A phenylalanine on a loop of the bacterial toxin CcdB offers its ring to a helical minibinder of 80 residues. CcdB is the target here. Nothing below is measured: structures and effects on binding alike are predictions.

The target sequence is: MQFDVYSNPIVRARTAFPLVASLQSDLADTGDDRVVAFLAPSDALRQFPGRLMPIVTVNAADYVLLVPSLTNLPARDLKQTIGNIARYRESIVAALDHLFMGV

The binder starts as: MDWRKLKLFIIAIEGFKYIVKLIKKKFPKVYRKNEKEIRRELRRLARKVAKDPKKINEAFEELAEFEAKIMEEVRKAQRQ

Co-folded model of the target and the binder:
Amino acid sequence: MQFDVYSNPIVRARTAFPLVASLQSDLADTGDDRVVAFLAPSDALRQFPGRLMPIVTVNAADYVLLVPSLTNLPARDLKQTIGNIARYRESIVAALDHLFMGV
Amino acid sequence: MDWRKLKLFIIAIEGFKYIVKLIKKKFPKVYRKNEKEIRRELRRLARKVAKDPKKINEAFEELAEFEAKIMEEVRKAQRQ
Repeated sequence: MQFDVYSNPIVRARTAFPLVASLQSDLADTGDDRVVAFLAPSDALRQFPGRLMPIVTVNAADYVLLVPSLTNLPARDLKQTIGNIARYRESIVAALDHLFMGV
Repeated sequence: MDWRKLKLFIIAIEGFKYIVKLIKKKFPKVYRKNEKEIRRELRRLARKVAKDPKKINEAFEELAEFEAKIMEEVRKAQRQ
């Protein structure tokens, strides 16, 4: 589901990015893959938070959502959701618009 | 070739370039230390996908691992 949060399946990236969030719309689902953004612990990147990198809470812990750090992962690696950040939809969509706005 | 996946890869590369610009502004020592490696890795990943598009999933993973490496350098600098 869109905005579901998972453990990062890329083991070598998990220290920096413990979690990923699916940003892919259910309407854009191609079946095999998911577009995700990385979540970093909020204390690790204190100088980065901003319009493109909103702070979100997952299970009582704060993370920086790195919207510019989009990647593509096999859907089969994203099985057990550990949370959902849909309540931050407005901030996330604004970050995506800012990232891709061609003004 | 899966054109959607290639487009996503290009977007991912541009997203990381944006992060590198932030690092250059906010953590200039980290940028200077890693500048050559960043350029080489981005070129390497682009050439990997251009040479063999079937390796695009591998390239996504390698990009994520490299981004993680660079962000650990930022984390270390932030603590100083």

That phenylalanine is the target's Phe48. In the starting model, the binder's first helix runs past the target's Asp33, Val35, Phe100, Pro68 and Met53 to reach it. The binder's third helix lies along the target's Asn72, Phe38 and Phe17 and ends near Ala44 and Gln47. Each candidate is made from the best design so far, called the reference, and compared with it. All edits are to the binder.

Does the candidate with E67K and E72P show enhanced predicted affinity over the reference? No, it is greatly diminished, and both edits are dropped. Both lie in the third helix. Lys67, like the glutamate before it, rests on the target's Phe17 and hydrogen-bonds to Ser69. Pro72 gives up the glutamate's contact with the target's Ala16, and the binder's Met71 loses Phe48. Proline lacks the backbone NH that a helix needs, which makes it a plausible culprit, but the charge reversal at 67 could also contribute.

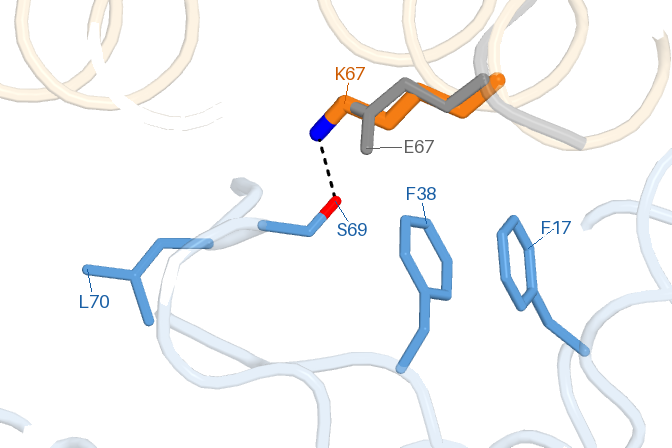
E67K beside the target's Phe17, Phe38, Ser69 and Leu70, with the old side chain in gray, the new one in orange and target residues in blue. Dashes in these pictures mark polar contacts in a single prediction; the description keeps to bonds found in a majority of the models.

Good or bad for predicted binding: N57Q? Good, and this candidate becomes the reference. In the third helix, Asn57 only grazes the target's Asn72. Glutamine carries the same amide one carbon farther out, and it hydrogen-bonds to both the backbone and the side chain of Asn72. The gain probably comes from reaching that residue properly.

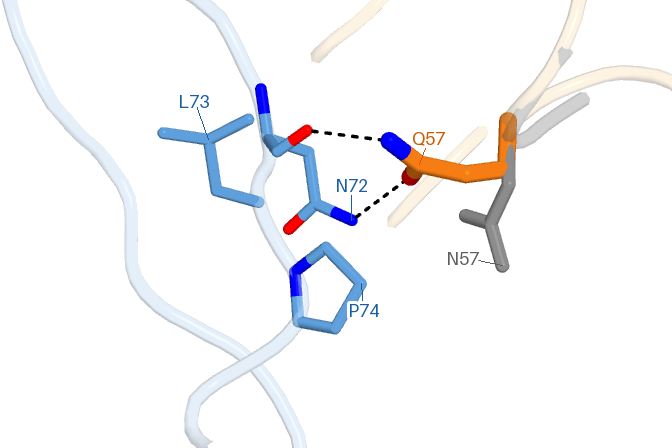
N57Q with the target's Asn72, Leu73 and Pro74.

Is Q78E something I'd regret ordering? Not really; predicted binding is about the same, so the reference stands. Near the end of the third helix, Gln78 hydrogen-bonds to the target's backbone at Ala44, Arg46 and Gln47. Glutamate holds on to the backbone of Arg46 and Gln47 and adds packing against Gln47, but lets go of Ala44. Its side chain can accept hydrogen bonds but not donate them, and the trade appears even.

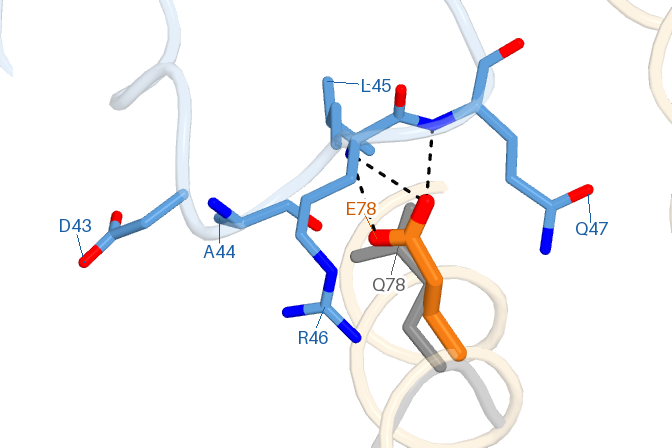
Q78E with the target's stretch from Asp43 to Gln47.

R4E with Q57R: keep or toss? Toss; modelled binding worsens. In this reference, position 4 of the first helix has no lasting target contact as either arginine or glutamate. Arg57 abandons the glutamine's hydrogen bonds to the target's Asn72, instead forming a salt bridge with Asp33 and leaning on Pro74. Leaving Asn72 may be the cost, though the simultaneous charge reversal at position 4 prevents a firm assignment.

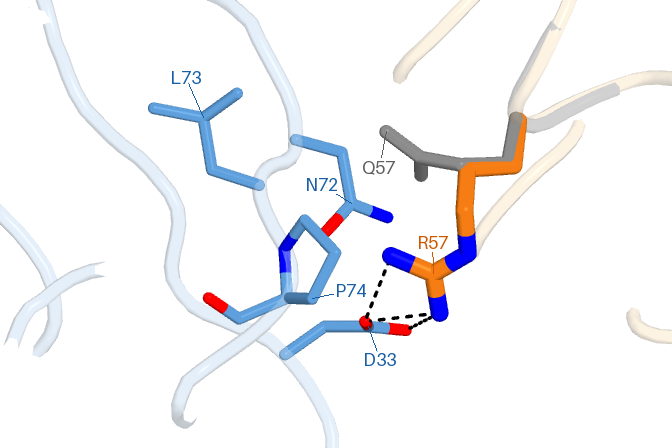
Q57R with the target's Asp33, Asn72, Leu73 and Pro74.

Is K5Y predicted to enhance affinity over the reference? No, it diminishes it, and the lysine stays. Lys5, early in the first helix, forms a salt bridge with the target's Asp33. Tyrosine still hydrogen-bonds to Asp33 and packs against both it and Asn72, but it is uncharged. The added packing apparently cannot replace a positive charge facing the carboxylate.

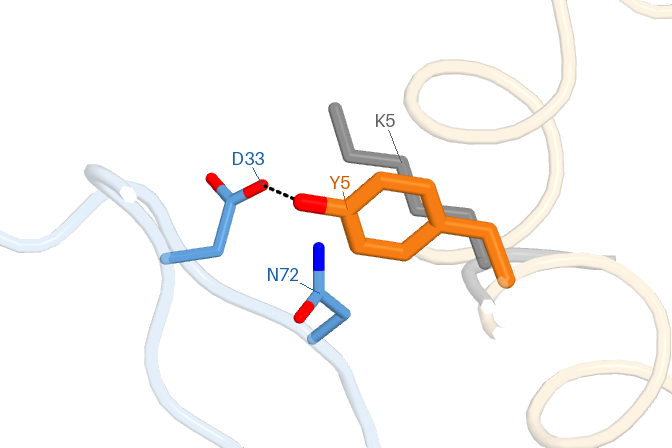
K5Y with the target's Asp33 and Asn72.

Good or bad for binding: A12P? Very bad in the model, so it is discarded. Ala12 sits within the first helix, just brushing the target's Pro68 and Leu70. Proline packs on Leu70, but the binder's Leu8 loses the target's Val35 and Asn72, and its Phe60 loses Thr71. Losses on both helices suggest that proline distorts the backbone that positions these side chains.

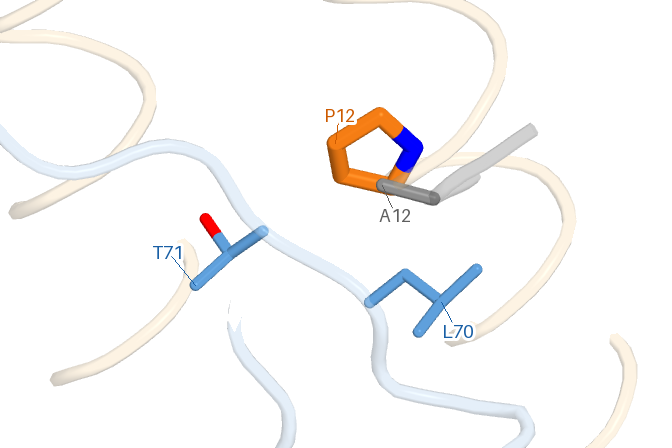
A12P with the target's Leu70 and Thr71.

Would I regret ordering R4Q? Not really; computed binding is essentially unchanged, and the reference remains. Neither arginine nor glutamine keeps a steady hold on the target from this spot at the start of the first helix. The positive charge here seems dispensable, unlike that of the neighboring Lys5.

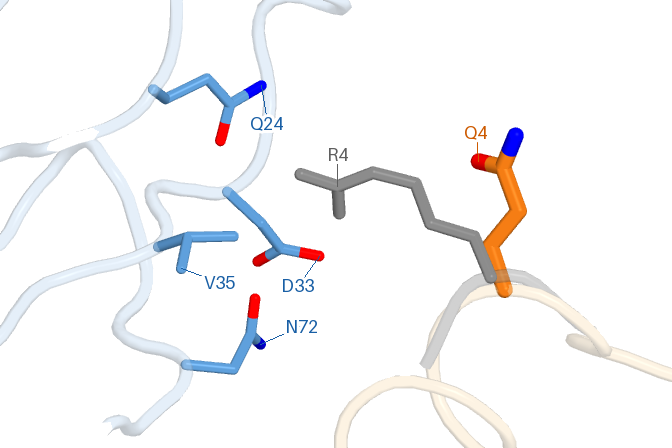
R4Q with the target's Gln24, Asp33, Val35 and Asn72.

E61M: keep or toss? Either, since predicted binding is about level; the reference keeps its glutamate. Glu61 in the third helix hardly reaches the target's Ile10, whereas methionine packs against it. A nonpolar side chain is a natural partner for isoleucine, but this contact seems to add little.

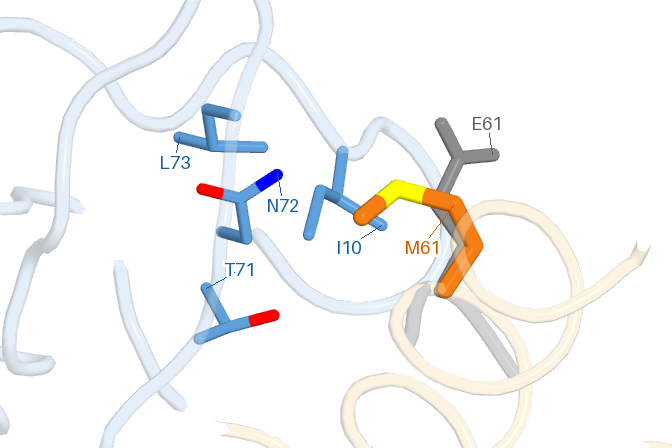
E61M with the target's Ile10, Thr71, Asn72 and Leu73.

Does the R75M candidate show enhanced affinity in the prediction? Yes, and it becomes the reference. Arg75, late in the third helix, packs on the target's Ala44. Methionine keeps that contact and extends it to Ala16 and Leu45, while the binder's Glu72 picks up Thr15. The two alanines and the leucine form a nonpolar patch, which a flexible, uncharged side chain likely covers better than one tipped with a water-seeking guanidinium group.

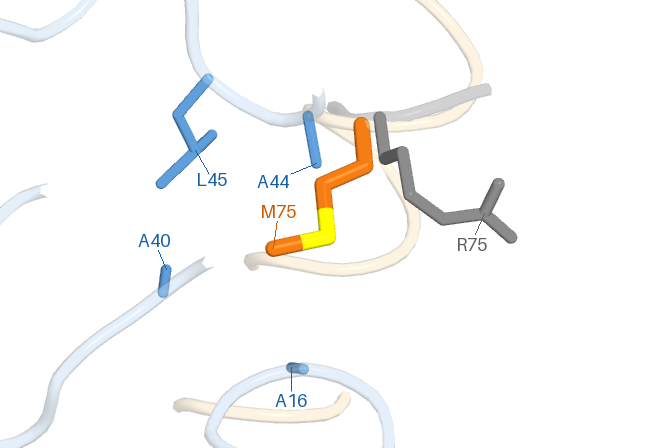
R75M with the target's Ala16, Ala40, Ala44 and Leu45.

Good or bad for expected binding: E65L? Neither, and the edit is not carried forward. From the third helix, Glu65 packs on the target's Ile10 and Arg12. Leucine does the same and adds Ala13. The glutamate makes no salt bridge with Arg12 in the model, which may be why removing its charge is harmless, but the extra packing brings no clear benefit.

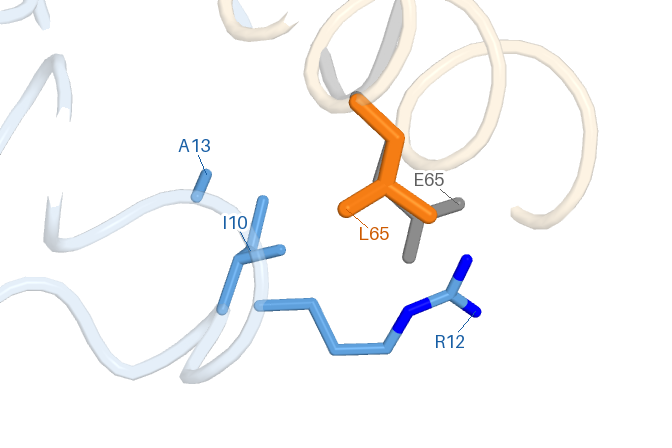
E65L with the target's Ile10, Arg12 and Ala13.

Is I11M an order I'd regret? Not really; modelled binding holds steady, and the reference is retained. Ile11 in the first helix rests against the target's Phe100, and so does methionine. The ring appears to accept a branched or an unbranched nonpolar partner equally well.

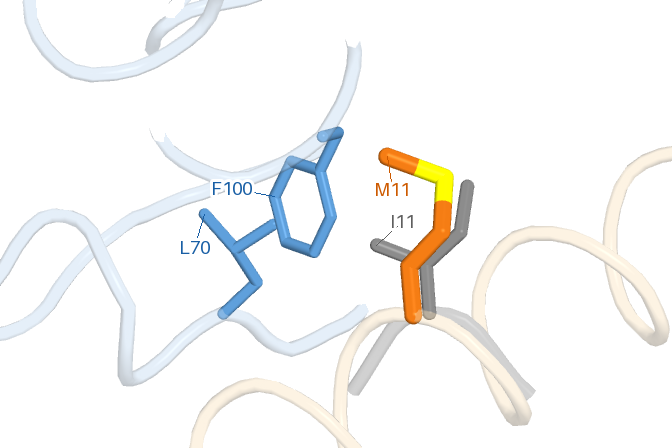
I11M with the target's Leu70 and Phe100.

Q57L with F60N: keep or toss? Either; predicted binding is comparable, so neither third-helix edit is adopted. Leu57 replaces the glutamine's hydrogen bonds to the target's Asn72 with packing on that residue. Asn60 only skims Thr71 and Asn72, where the phenylalanine sat firmly. Elsewhere, the binder's Arg4 gains a hydrogen bond to the target's Gln24, and its Ile11 reaches Leu70. The effects may offset each other, but the result suggests that hydrogen bonding is not the only useful way for position 57 to meet Asn72.

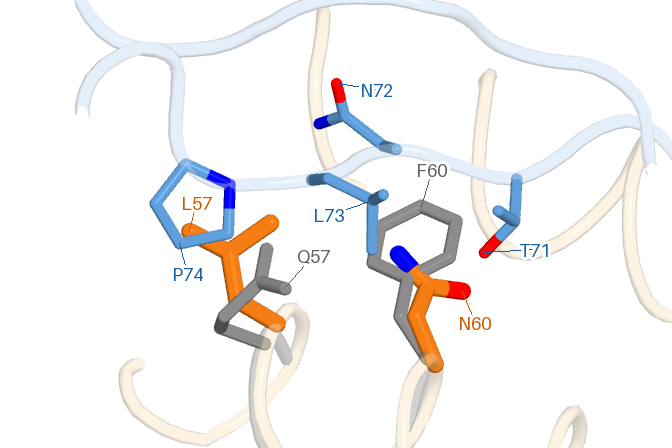
Q57L and F60N with the target's Thr71, Asn72, Leu73 and Pro74.

Does M75P enhance computed affinity over the reference? No, affinity is diminished, and Met75 stays. Proline scarcely contacts the target's Ala44 and Gln47, leaving the Ala16, Ala44 and Leu45 patch largely uncovered. The binder's Gln78 also loses its packing on Leu45 and its hydrogen bond to the Ala44 backbone. Proline is probably too short for the patch and may unsettle the end of the helix as well.

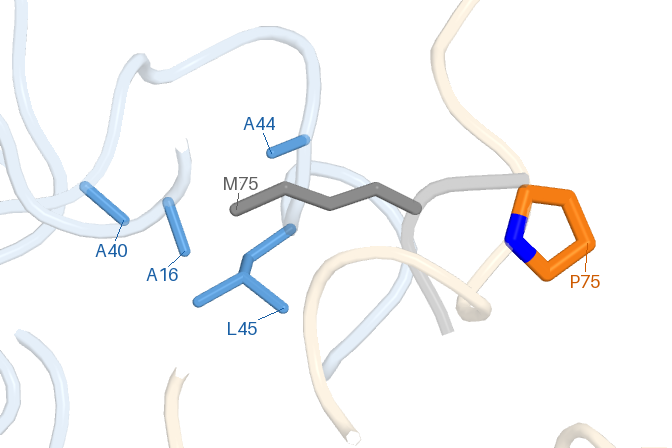
M75P with the target's Ala16, Ala40, Ala44 and Leu45.

Good or bad for predicted binding: F60I with E61L? Neither, so the reference stands. At these adjacent third-helix positions, Ile60 keeps the phenylalanine's contact with the target's Asn72 but loses Thr71, and Leu61 packs on Ile10, which the glutamate only approaches. The binder's Ile19 also slips off the target's Met53 and Pro68, while its Ile11 gains Leu70. Gains and losses may balance, or each may simply be small.

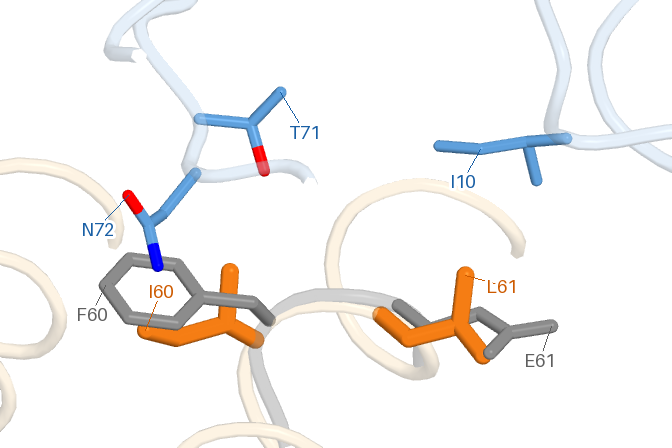
F60I and E61L with the target's Ile10, Thr71 and Asn72.

Would ordering L8F be cause for regret? Not really; binding is expected to be much the same, and the leucine is retained. Leu8 in the first helix packs on the target's Val35 and Asn72. Phenylalanine keeps only Val35, while the binder's Ala12 settles against Leu70. There seems to be room for a ring here, but no reward for it.

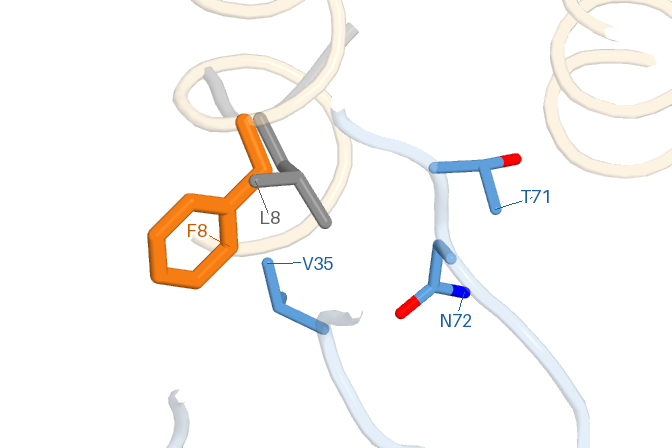
L8F with the target's Val35, Thr71 and Asn72.

F27L: keep or toss? Either; modelled binding hardly moves, and the reference is unchanged. Phe27, in the loop after the first helix, lies against the target's Gln47 and Phe48. The smaller leucine makes only glancing contact with them. The lost packing does not explain the level result, though other binder residues around Phe48 may make this ring redundant.

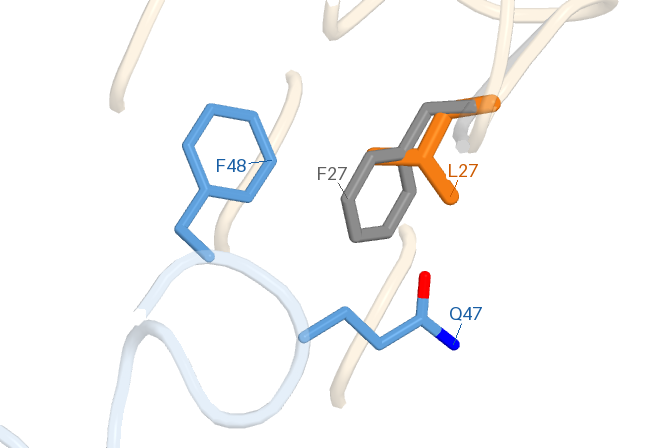
F27L with the target's Gln47 and Phe48.

Does the candidate with I23L and Q78E show enhanced predicted affinity? Yes, and both edits enter the reference. In the first helix, Ile23 falls just short of the target's Phe48, whereas leucine, which branches farther from the backbone, packs on it. Glu78 hydrogen-bonds to the target's backbone at Arg46, Gln47 and now Phe48, giving up the glutamine's bonds to Asp43 and Ala44. The binder's Lys26 also gains packing on Phe48 and hydrogen bonds to the backbone of Phe48 and Pro49.

Together these changes suggest a closer fit around the target's loop. Q78E alone is neutral on an earlier reference, which hints at a role for Leu23, but I23L is never tested alone, so the credit belongs to the pair.

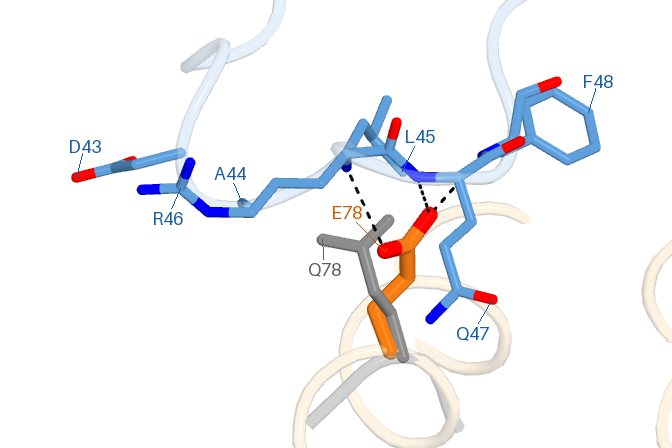
Q78E with the target's stretch from Asp43 to Phe48.

Good or bad for computed binding: L23H? Bad, and Leu23 stays. Histidine still packs on the target's Phe48, but the binder's Lys26 loses its own packing there and its hydrogen bonds to the backbone of Phe48 and Pro49. The flat, more polar imidazole probably fits this spot less well than leucine and disturbs the surrounding contacts.

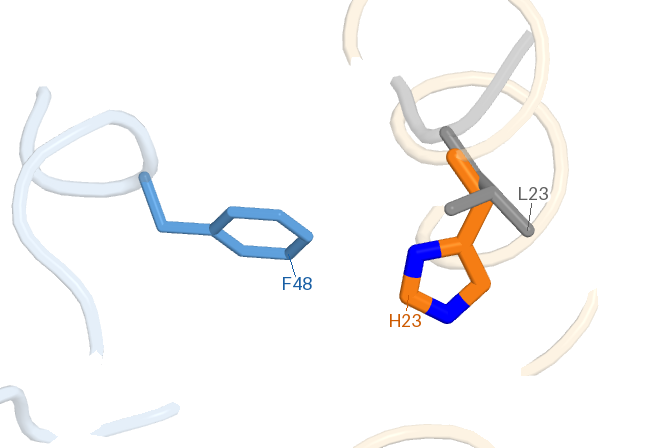
L23H with the target's Phe48.

The best design overall carries I23L, N57Q, R75M and Q78E. It is predicted to bind far better than the starting design, and its interface is modelled with confidence.

Its sequence is: MDWRKLKLFIIAIEGFKYIVKLLKKKFPKVYRKNEKEIRRELRRLARKVAKDPKKIQEAFEELAEFEAKIMEEVMKAERQ

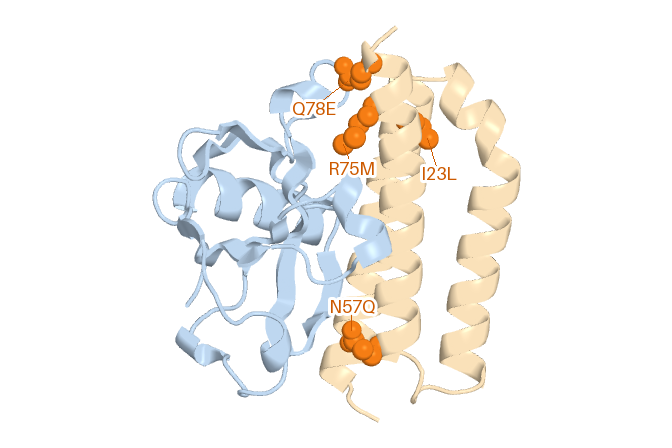
The final complex, with the target in pale blue, the binder in pale orange and the side chains that differ from the start as orange spheres.

For this target, the predictions favor nonpolar side chains around Phe48, supplied by the binder's Ile19, Leu22, Leu23, Met71 and Val74, with Lys26 and Glu78 hydrogen-bonding to the backbone of that loop. They favor methionine at binder position 75 to cover the target's Ala16, Ala44 and Leu45, a positive charge at position 5 for Asp33, and a side chain at 57 that reaches Asn72, as glutamine does. The binder's Tyr18, Ala64, Glu67 and Ala68 also line the interface, though none is tested alone.

Binder positions 8, 11 and 27 tolerate the nonpolar swaps tried, and added nonpolar contact at 61 or 65 brings no clear predicted gain. The predictions argue against proline within the contacting helices, tyrosine in place of Lys5, and histidine in place of Leu23.